Mutating a minibinder against a cupin domain

The target is a bacterial cupin type-2 domain-containing protein: MQFSCQEVNHCMIHFNDSERPFKEGDCGPKYLGSDSHSEWGVLVLKPGQGSRLYGRHFHKVVAETFYILEGSVHFWIEGKEFEGRVGDIVTVEPHEKHWLENRGDGDFRAVFIKVPFDPTDRHPF

The starting design is a 67-residue minibinder: MRSDLTPEERKAHFVELLSERVRYVKLDRNAGELSDEEADGNLSVLRGFHEAPGDLEAFDRAMREVQ

Co-folded model of the target and the binder:
């Protein structure tokens, strides 16, 4: 199903990612859009889910910015650790090794924006 | 990580980041790289990313700009 601004004439279309598929499985990133310079979506992690065991990586050229919409998440970035909460904005710079883990009791949800567009720029460690 | 930025500065940076995405989606549509349908979908998603509490003025300006 698609919408256009002409159909609504006056209002923002409410966005709901619940019907959009995850890249893999039932958690992690949902890639929702892209242009020639970036790609972006929503990252969803249920309690205990994360990238600490099998998703640790860094980017060589991509900067990834998270904007936290729901819940909380544990960040590990180049040995620094902290909790991200609703409203927090975190940018992981190129070459920064990182992983995330939802250590809270509820679902974690964040916008992610990756710039530049380089979908193969993912290097496990 | 930009630990040197205040929460206000990080929010302003995020709004600027979103505004830039809006401009690129419009440029790509105008260049024929995205269909009107694809661009409208992308803009709808980006608009949704800003519906949480925040400063909407810069984002709204980018949504209105003539490319």
């Amino acid at each position: 199903m698609q919408f256009s601004c002409q159909e609504v004439n006056h209002c923002m279309i409410h966005f709901n990612d619940s019907e959009r598929p995850f890249k893999e499985g039932d958690c992690g990133p949902k890639y929702l859009g892209s242009d020639s310079h970036s790609e972006w979506g929503v990252l969803v992690l249920k309690p205990g889910q994360g990238s600490r065991l099998y998703g640790r990586h860094f980017h060589k050229v991509v900067a990834e910015t998270f904007y936290i919409l729901e819940g909380s998440v544990h960040f590990w970035i180049e040995g620094k650790e902290f909790e991200g909460r609703v409203g927090d904005i975190v940018t992981v710079e190129p070459h920064e090794k990182h992983w995330l883990e939802n250590r809270g009791d509820g679902d974690f949800r964040a916008v992610f924006i990756k710039v530049p567009f380089d979908p193969t720029d993912r290097h496990p460690f | 990580m930009r630990s040197d930025l205040t929460p206000e500065e990080r929010k302003a940076h995020f709004v600027e980041l979103l505004s830039e995405r809006v401009r690129y989606v419009k440029l790509d549509r105008n260049a024929g790289e995205l269909s009107d349908e694809e661009a409208d979908g992308n803009l709808s998603v980006l608009r949704g990313f800003h519906e949480a509490p925040g400063d909407l003025e810069a984002f709204d300006r980018a949504m209105r700009e003539v490319q």

The site lies mostly on the target's beta strands, where L32, W40, Y67, I89, V111 and I113 offer a largely hydrophobic surface beside a polar stretch from S34 to S38. The binder lays two helices against it. All structures and binding effects here are computed, and none are measured. Each mutant is made from the parent, the best design so far. From here on, residues belong to the binder unless marked as the target's.

We begin with R10A+R21K in helix 1. R10 rests on target I89, while R21 lies against target S38 and W40 and hydrogen-bonds to that serine. Relative to the parent, the pair greatly weakens the predicted association. The mutant has no reliable bound arrangement, and this result alone cannot divide the blame.

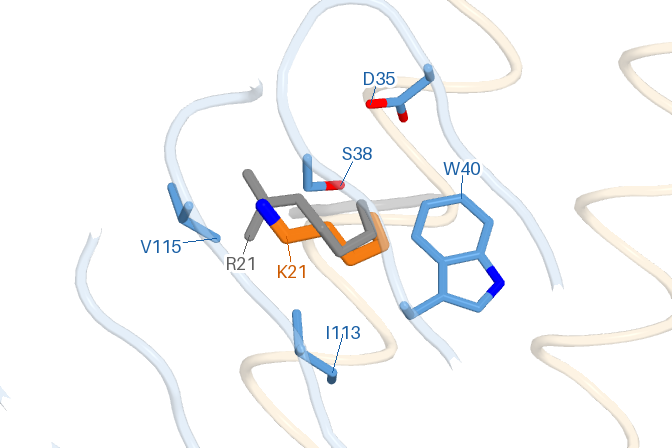
R21K near target D35, S38, W40, I113 and V115, with the old side chain gray, the new one orange and the target's residues blue. Dashes in these pictures mark polar contacts in a single prediction; the text follows the consensus of the predictions, so the two can differ.

Next is R21K alone, changing the partner of target S38 and W40. When you put it into the binder, predicted affinity falls steeply, again leaving no trustworthy complex. Lysine keeps the charge, so the site probably needs arginine's reach and its flat, hydrogen-bonding guanidinium group.

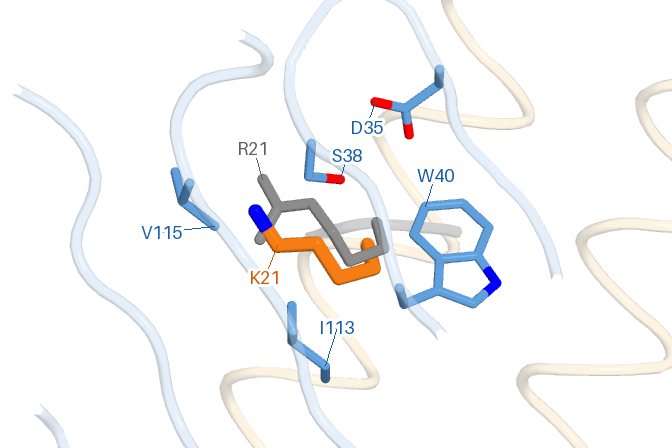
R21K beside target D35, S38, W40, I113 and V115.

E33K reverses the charge of a loop residue with no lasting target contact. This mutant is predicted to bind far more avidly, and it becomes the parent. K33 only grazes target S36, which hardly explains the gain. A plausible reason is the removal of a negative charge near the target's acidic D35.

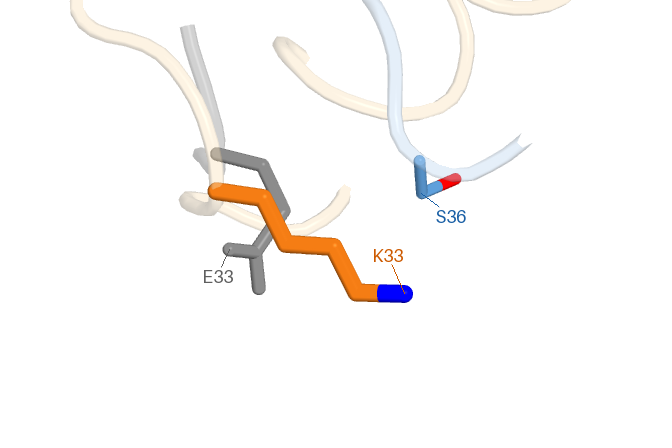
E33K beside target S36.

N42R changes a helix 2 residue that hydrogen-bonds to the backbone of target S34 and leans on target W40. Computed affinity turns out much lower, with no dependable placement of the binder. A long, charged arginine probably cannot fit where the compact amide sits.

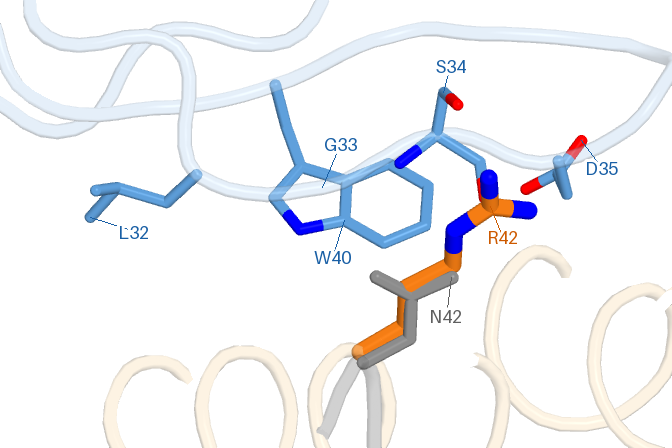
N42R laid onto the parent's pose, with target L32, G33, S34, D35 and W40.

Y24G+P53V alters both helices: Y24 lies against target D35 and H37, and P53 against target Y67. Basically, the pair pushes predicted binding upward, and both mutations carry forward. G24 just brushes target D35, V53 keeps the contact with target Y67, and A52 now reaches target L69, though some polar contacts elsewhere disappear. Valine may suit helix 2 better than proline, but neither mutation is tested alone.

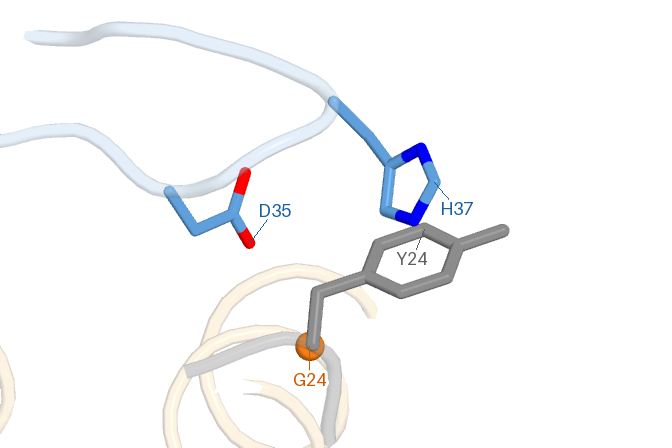
Y24G beside target D35 and H37.

T6S+L27E changes a loop residue and a helix 1 residue, neither in steady contact with the target. Under this pair, modelled affinity hardly moves, and the parent stays. The new side chains also make no lasting contact, which probably explains the tolerance.

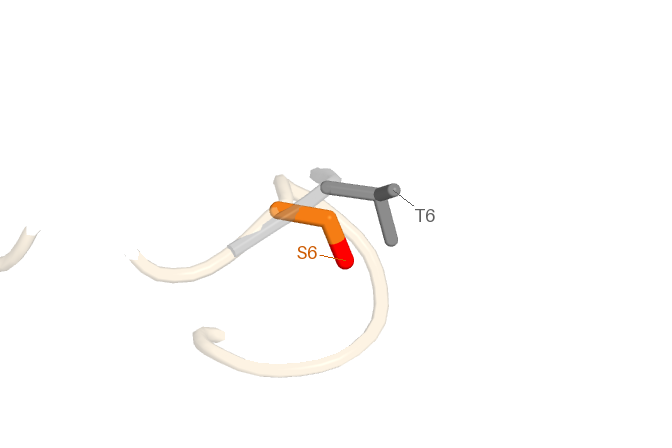
T6S, with no target residue close enough to draw.

R10K+H13W replaces two helix 1 residues that both touch target I89. Relative to the parent, it strengthens the predicted association, and both mutations are kept. K10 only skims target I89, W13 settles on target T65, and L17 and F49 gain contact with target I113. The broad indole may improve packing, although its effect cannot be separated from that of R10K.

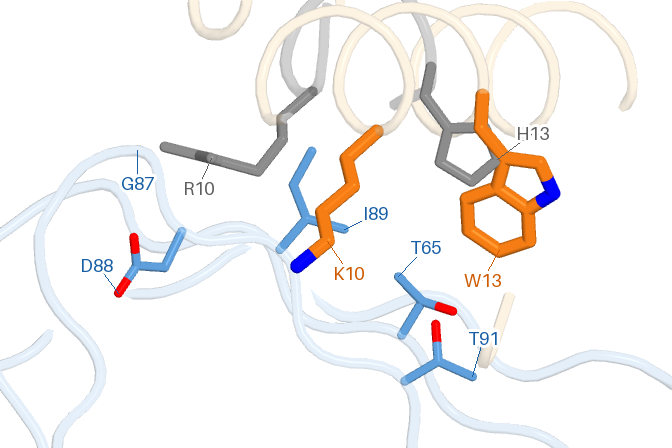
R10K+H13W with target T65, G87, D88, I89 and T91.

L17I reshapes a helix 1 side chain that spans target T65 and I113. When you put it in, expected affinity falls. I17 keeps target I113 but loses target T65, while L18 and F49 both come away from target I113. Branching next to the backbone seems to disturb this shared packing, and new salt bridges elsewhere do not make up for it.

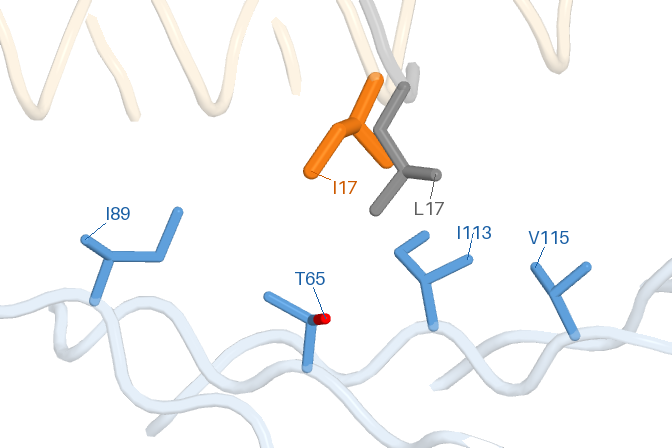
L17I with target T65, I89, I113 and V115.

F14L+L17I combines that mutation with a change to F14, which touches target T65, Y67, I89, V111 and I113. The mutant is expected to bind far less avidly than the parent. L14 retains only target Y67 and I89. Since the drop exceeds that of L17I alone, the aromatic ring probably covers surface that leucine cannot.

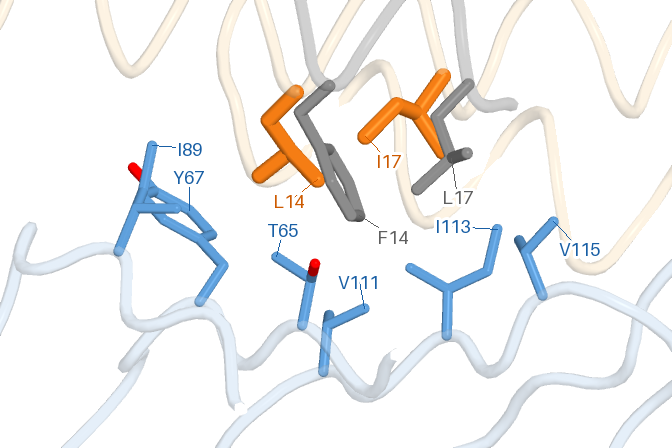
F14L+L17I with target T65, Y67, I89, V111, I113 and V115.

In K10E+N42S, the old lysine lightly touches target I89, and the old asparagine engages target S34 and W40. Predicted affinity turns out lower. E10 rests on target I89, while S42 loses the backbone hydrogen bond and makes only glancing contacts. Serine is probably too short to stand in for asparagine.

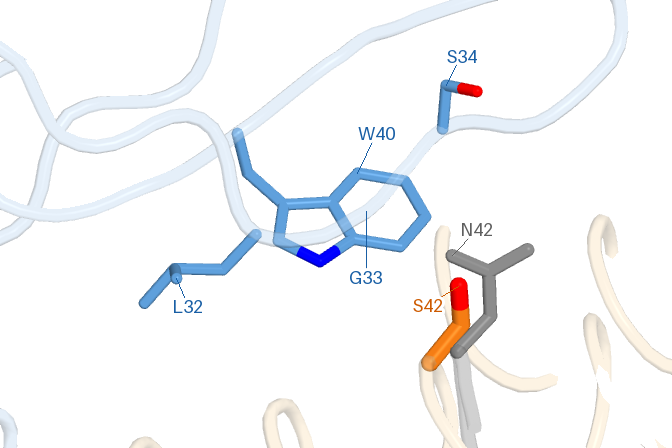
N42S with target L32, G33, S34 and W40.

R2K+W13Y changes a loop residue without a steady partner and the tryptophan on target T65. The pair pushes computed binding essentially nowhere and is not kept. Y13 shifts to target I89, which K2 also brushes. Position 13 may accept either aromatic ring.

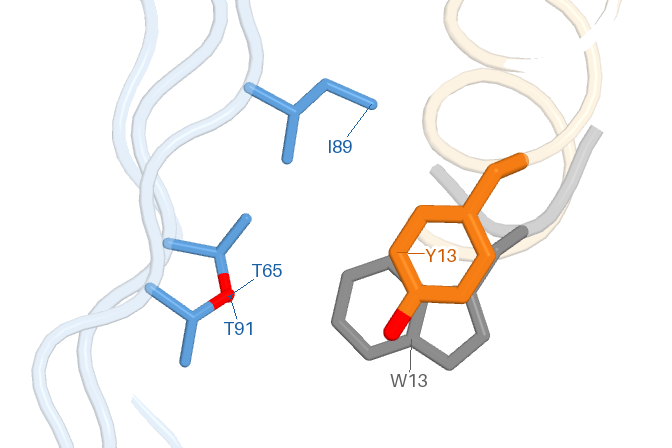
W13Y with target T65, I89 and T91.

D28H replaces a helix 1 aspartate that hydrogen-bonds to both the backbone and side chain of target S36, close to the like-charged target D35. Under D28H, predicted affinity moves downward. H28 keeps both hydrogen bonds and lies against target D35, so the local contacts do not explain the loss. Farther off, F49 loses target I113.

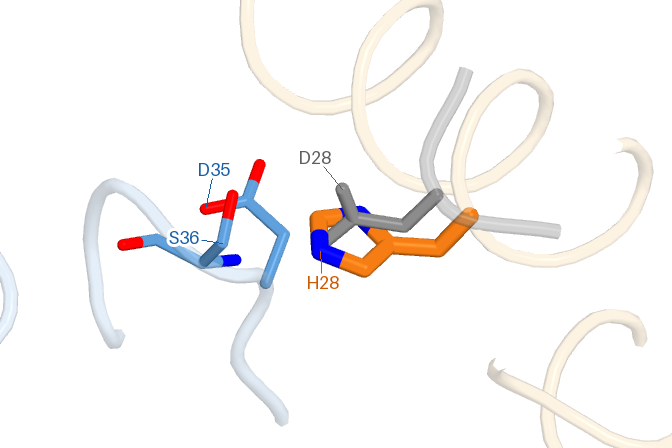
D28H beside target D35 and S36.

K33L+E51Q changes two residues with faint contacts: K33 with target S36, and E51, in helix 2, with target I13. The predicted association is about unaltered, so the parent stays. Q51 sits against target I13, and L33 has no steady partner. This suggests that the earlier E33K gain owes more to losing glutamate than to adding a positive charge.

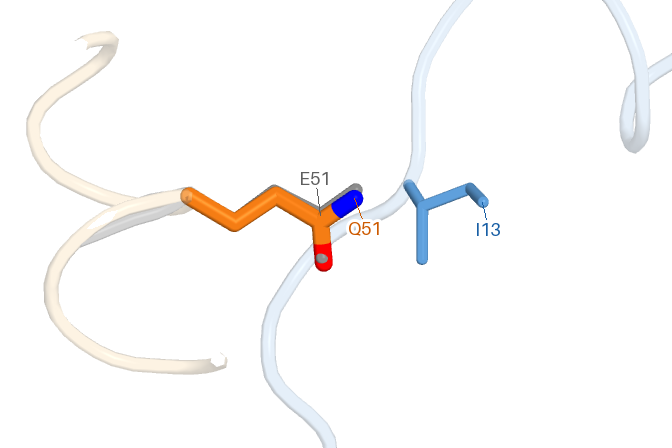
E51Q beside target I13.

V45I enlarges a helix 2 residue that touches target F15 and L32. When you put it in, modelled affinity holds, and the parent keeps its valine. I45 retains target L32 but loses target F15, so the extra carbon appears to buy nothing.

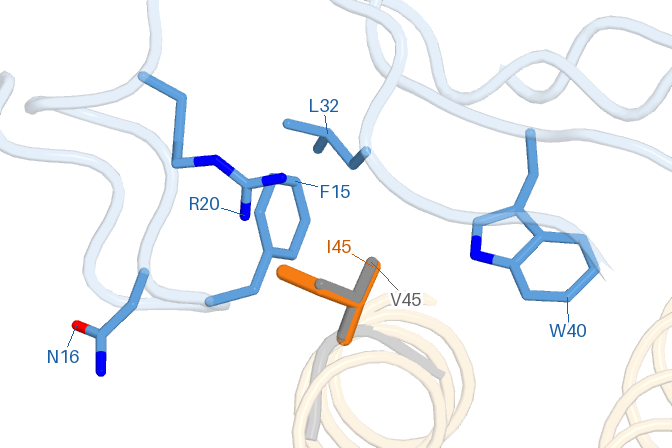
V45I with target F15, N16, R20, L32 and W40.

K10E alone reverses the charge of the lysine that skims target I89. This mutant is predicted to bind about as the parent does, and is not carried forward. E10 rests on target I89, apparently tolerated despite its charge. That points to N42S as the cause of the loss in K10E+N42S.

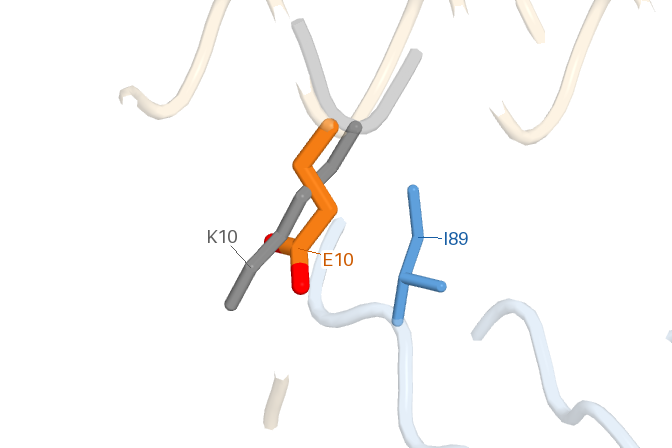
K10E beside target I89.

T6S+G24I changes the loop threonine, which has no steady contact, and the glycine that brushes target D35. Computed affinity turns out about unchanged, and the parent stands. I24 lies against target D35 and H37, as the original tyrosine does, so packing here seems to add little.

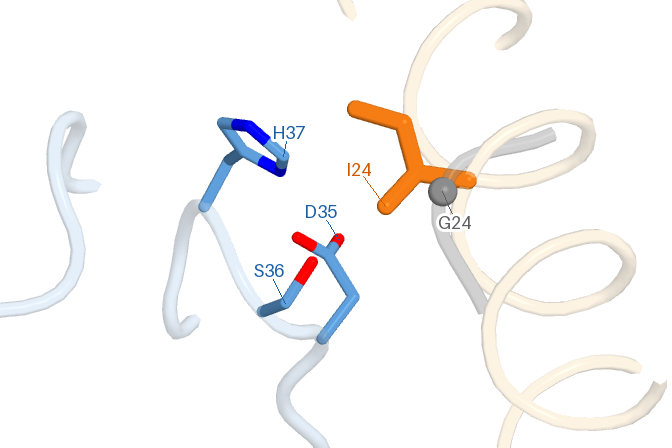
G24I with target D35, S36 and H37.

The best design overall carries R10K+H13W+Y24G+E33K+P53V. It is predicted to bind far better than the start, with a confidently modelled interface.

Its sequence is: MRSDLTPEEKKAWFVELLSERVRGVKLDRNAGKLSDEEADGNLSVLRGFHEAVGDLEAFDRAMREVQ

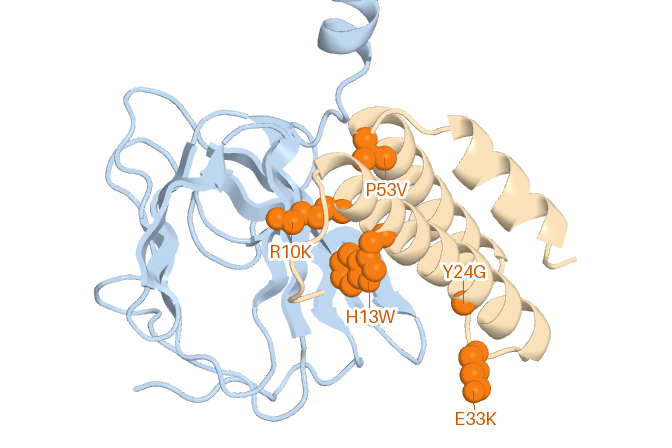
The final complex, with the target pale blue, the binder pale orange and the side chains that differ from the start as orange spheres.

The predictions favor a binder that covers the target's strands with well-fitted hydrophobic side chains. That means an aromatic ring at position 14 and leucine rather than isoleucine at 17, over target T65 and I113. L18, L46 and F49 complete the packing around target W40 and I113, though none is mutated here. On the polar side, they favor arginine at 21 for target S38 and W40, asparagine at 42 for the backbone of target S34, and aspartate over histidine at 28 for target S36.

Around that core, the predictions allow more freedom: lysine or glutamate at 10, and valine or isoleucine at 45. A large aromatic at 13 and valine at 53 accompany predicted gains, though only within paired mutations. The things to avoid are glutamate at 33, a longer or shorter side chain at 42, and seemingly conservative swaps at 14, 17 and 21, where shape appears to matter beyond charge or hydrophobicity.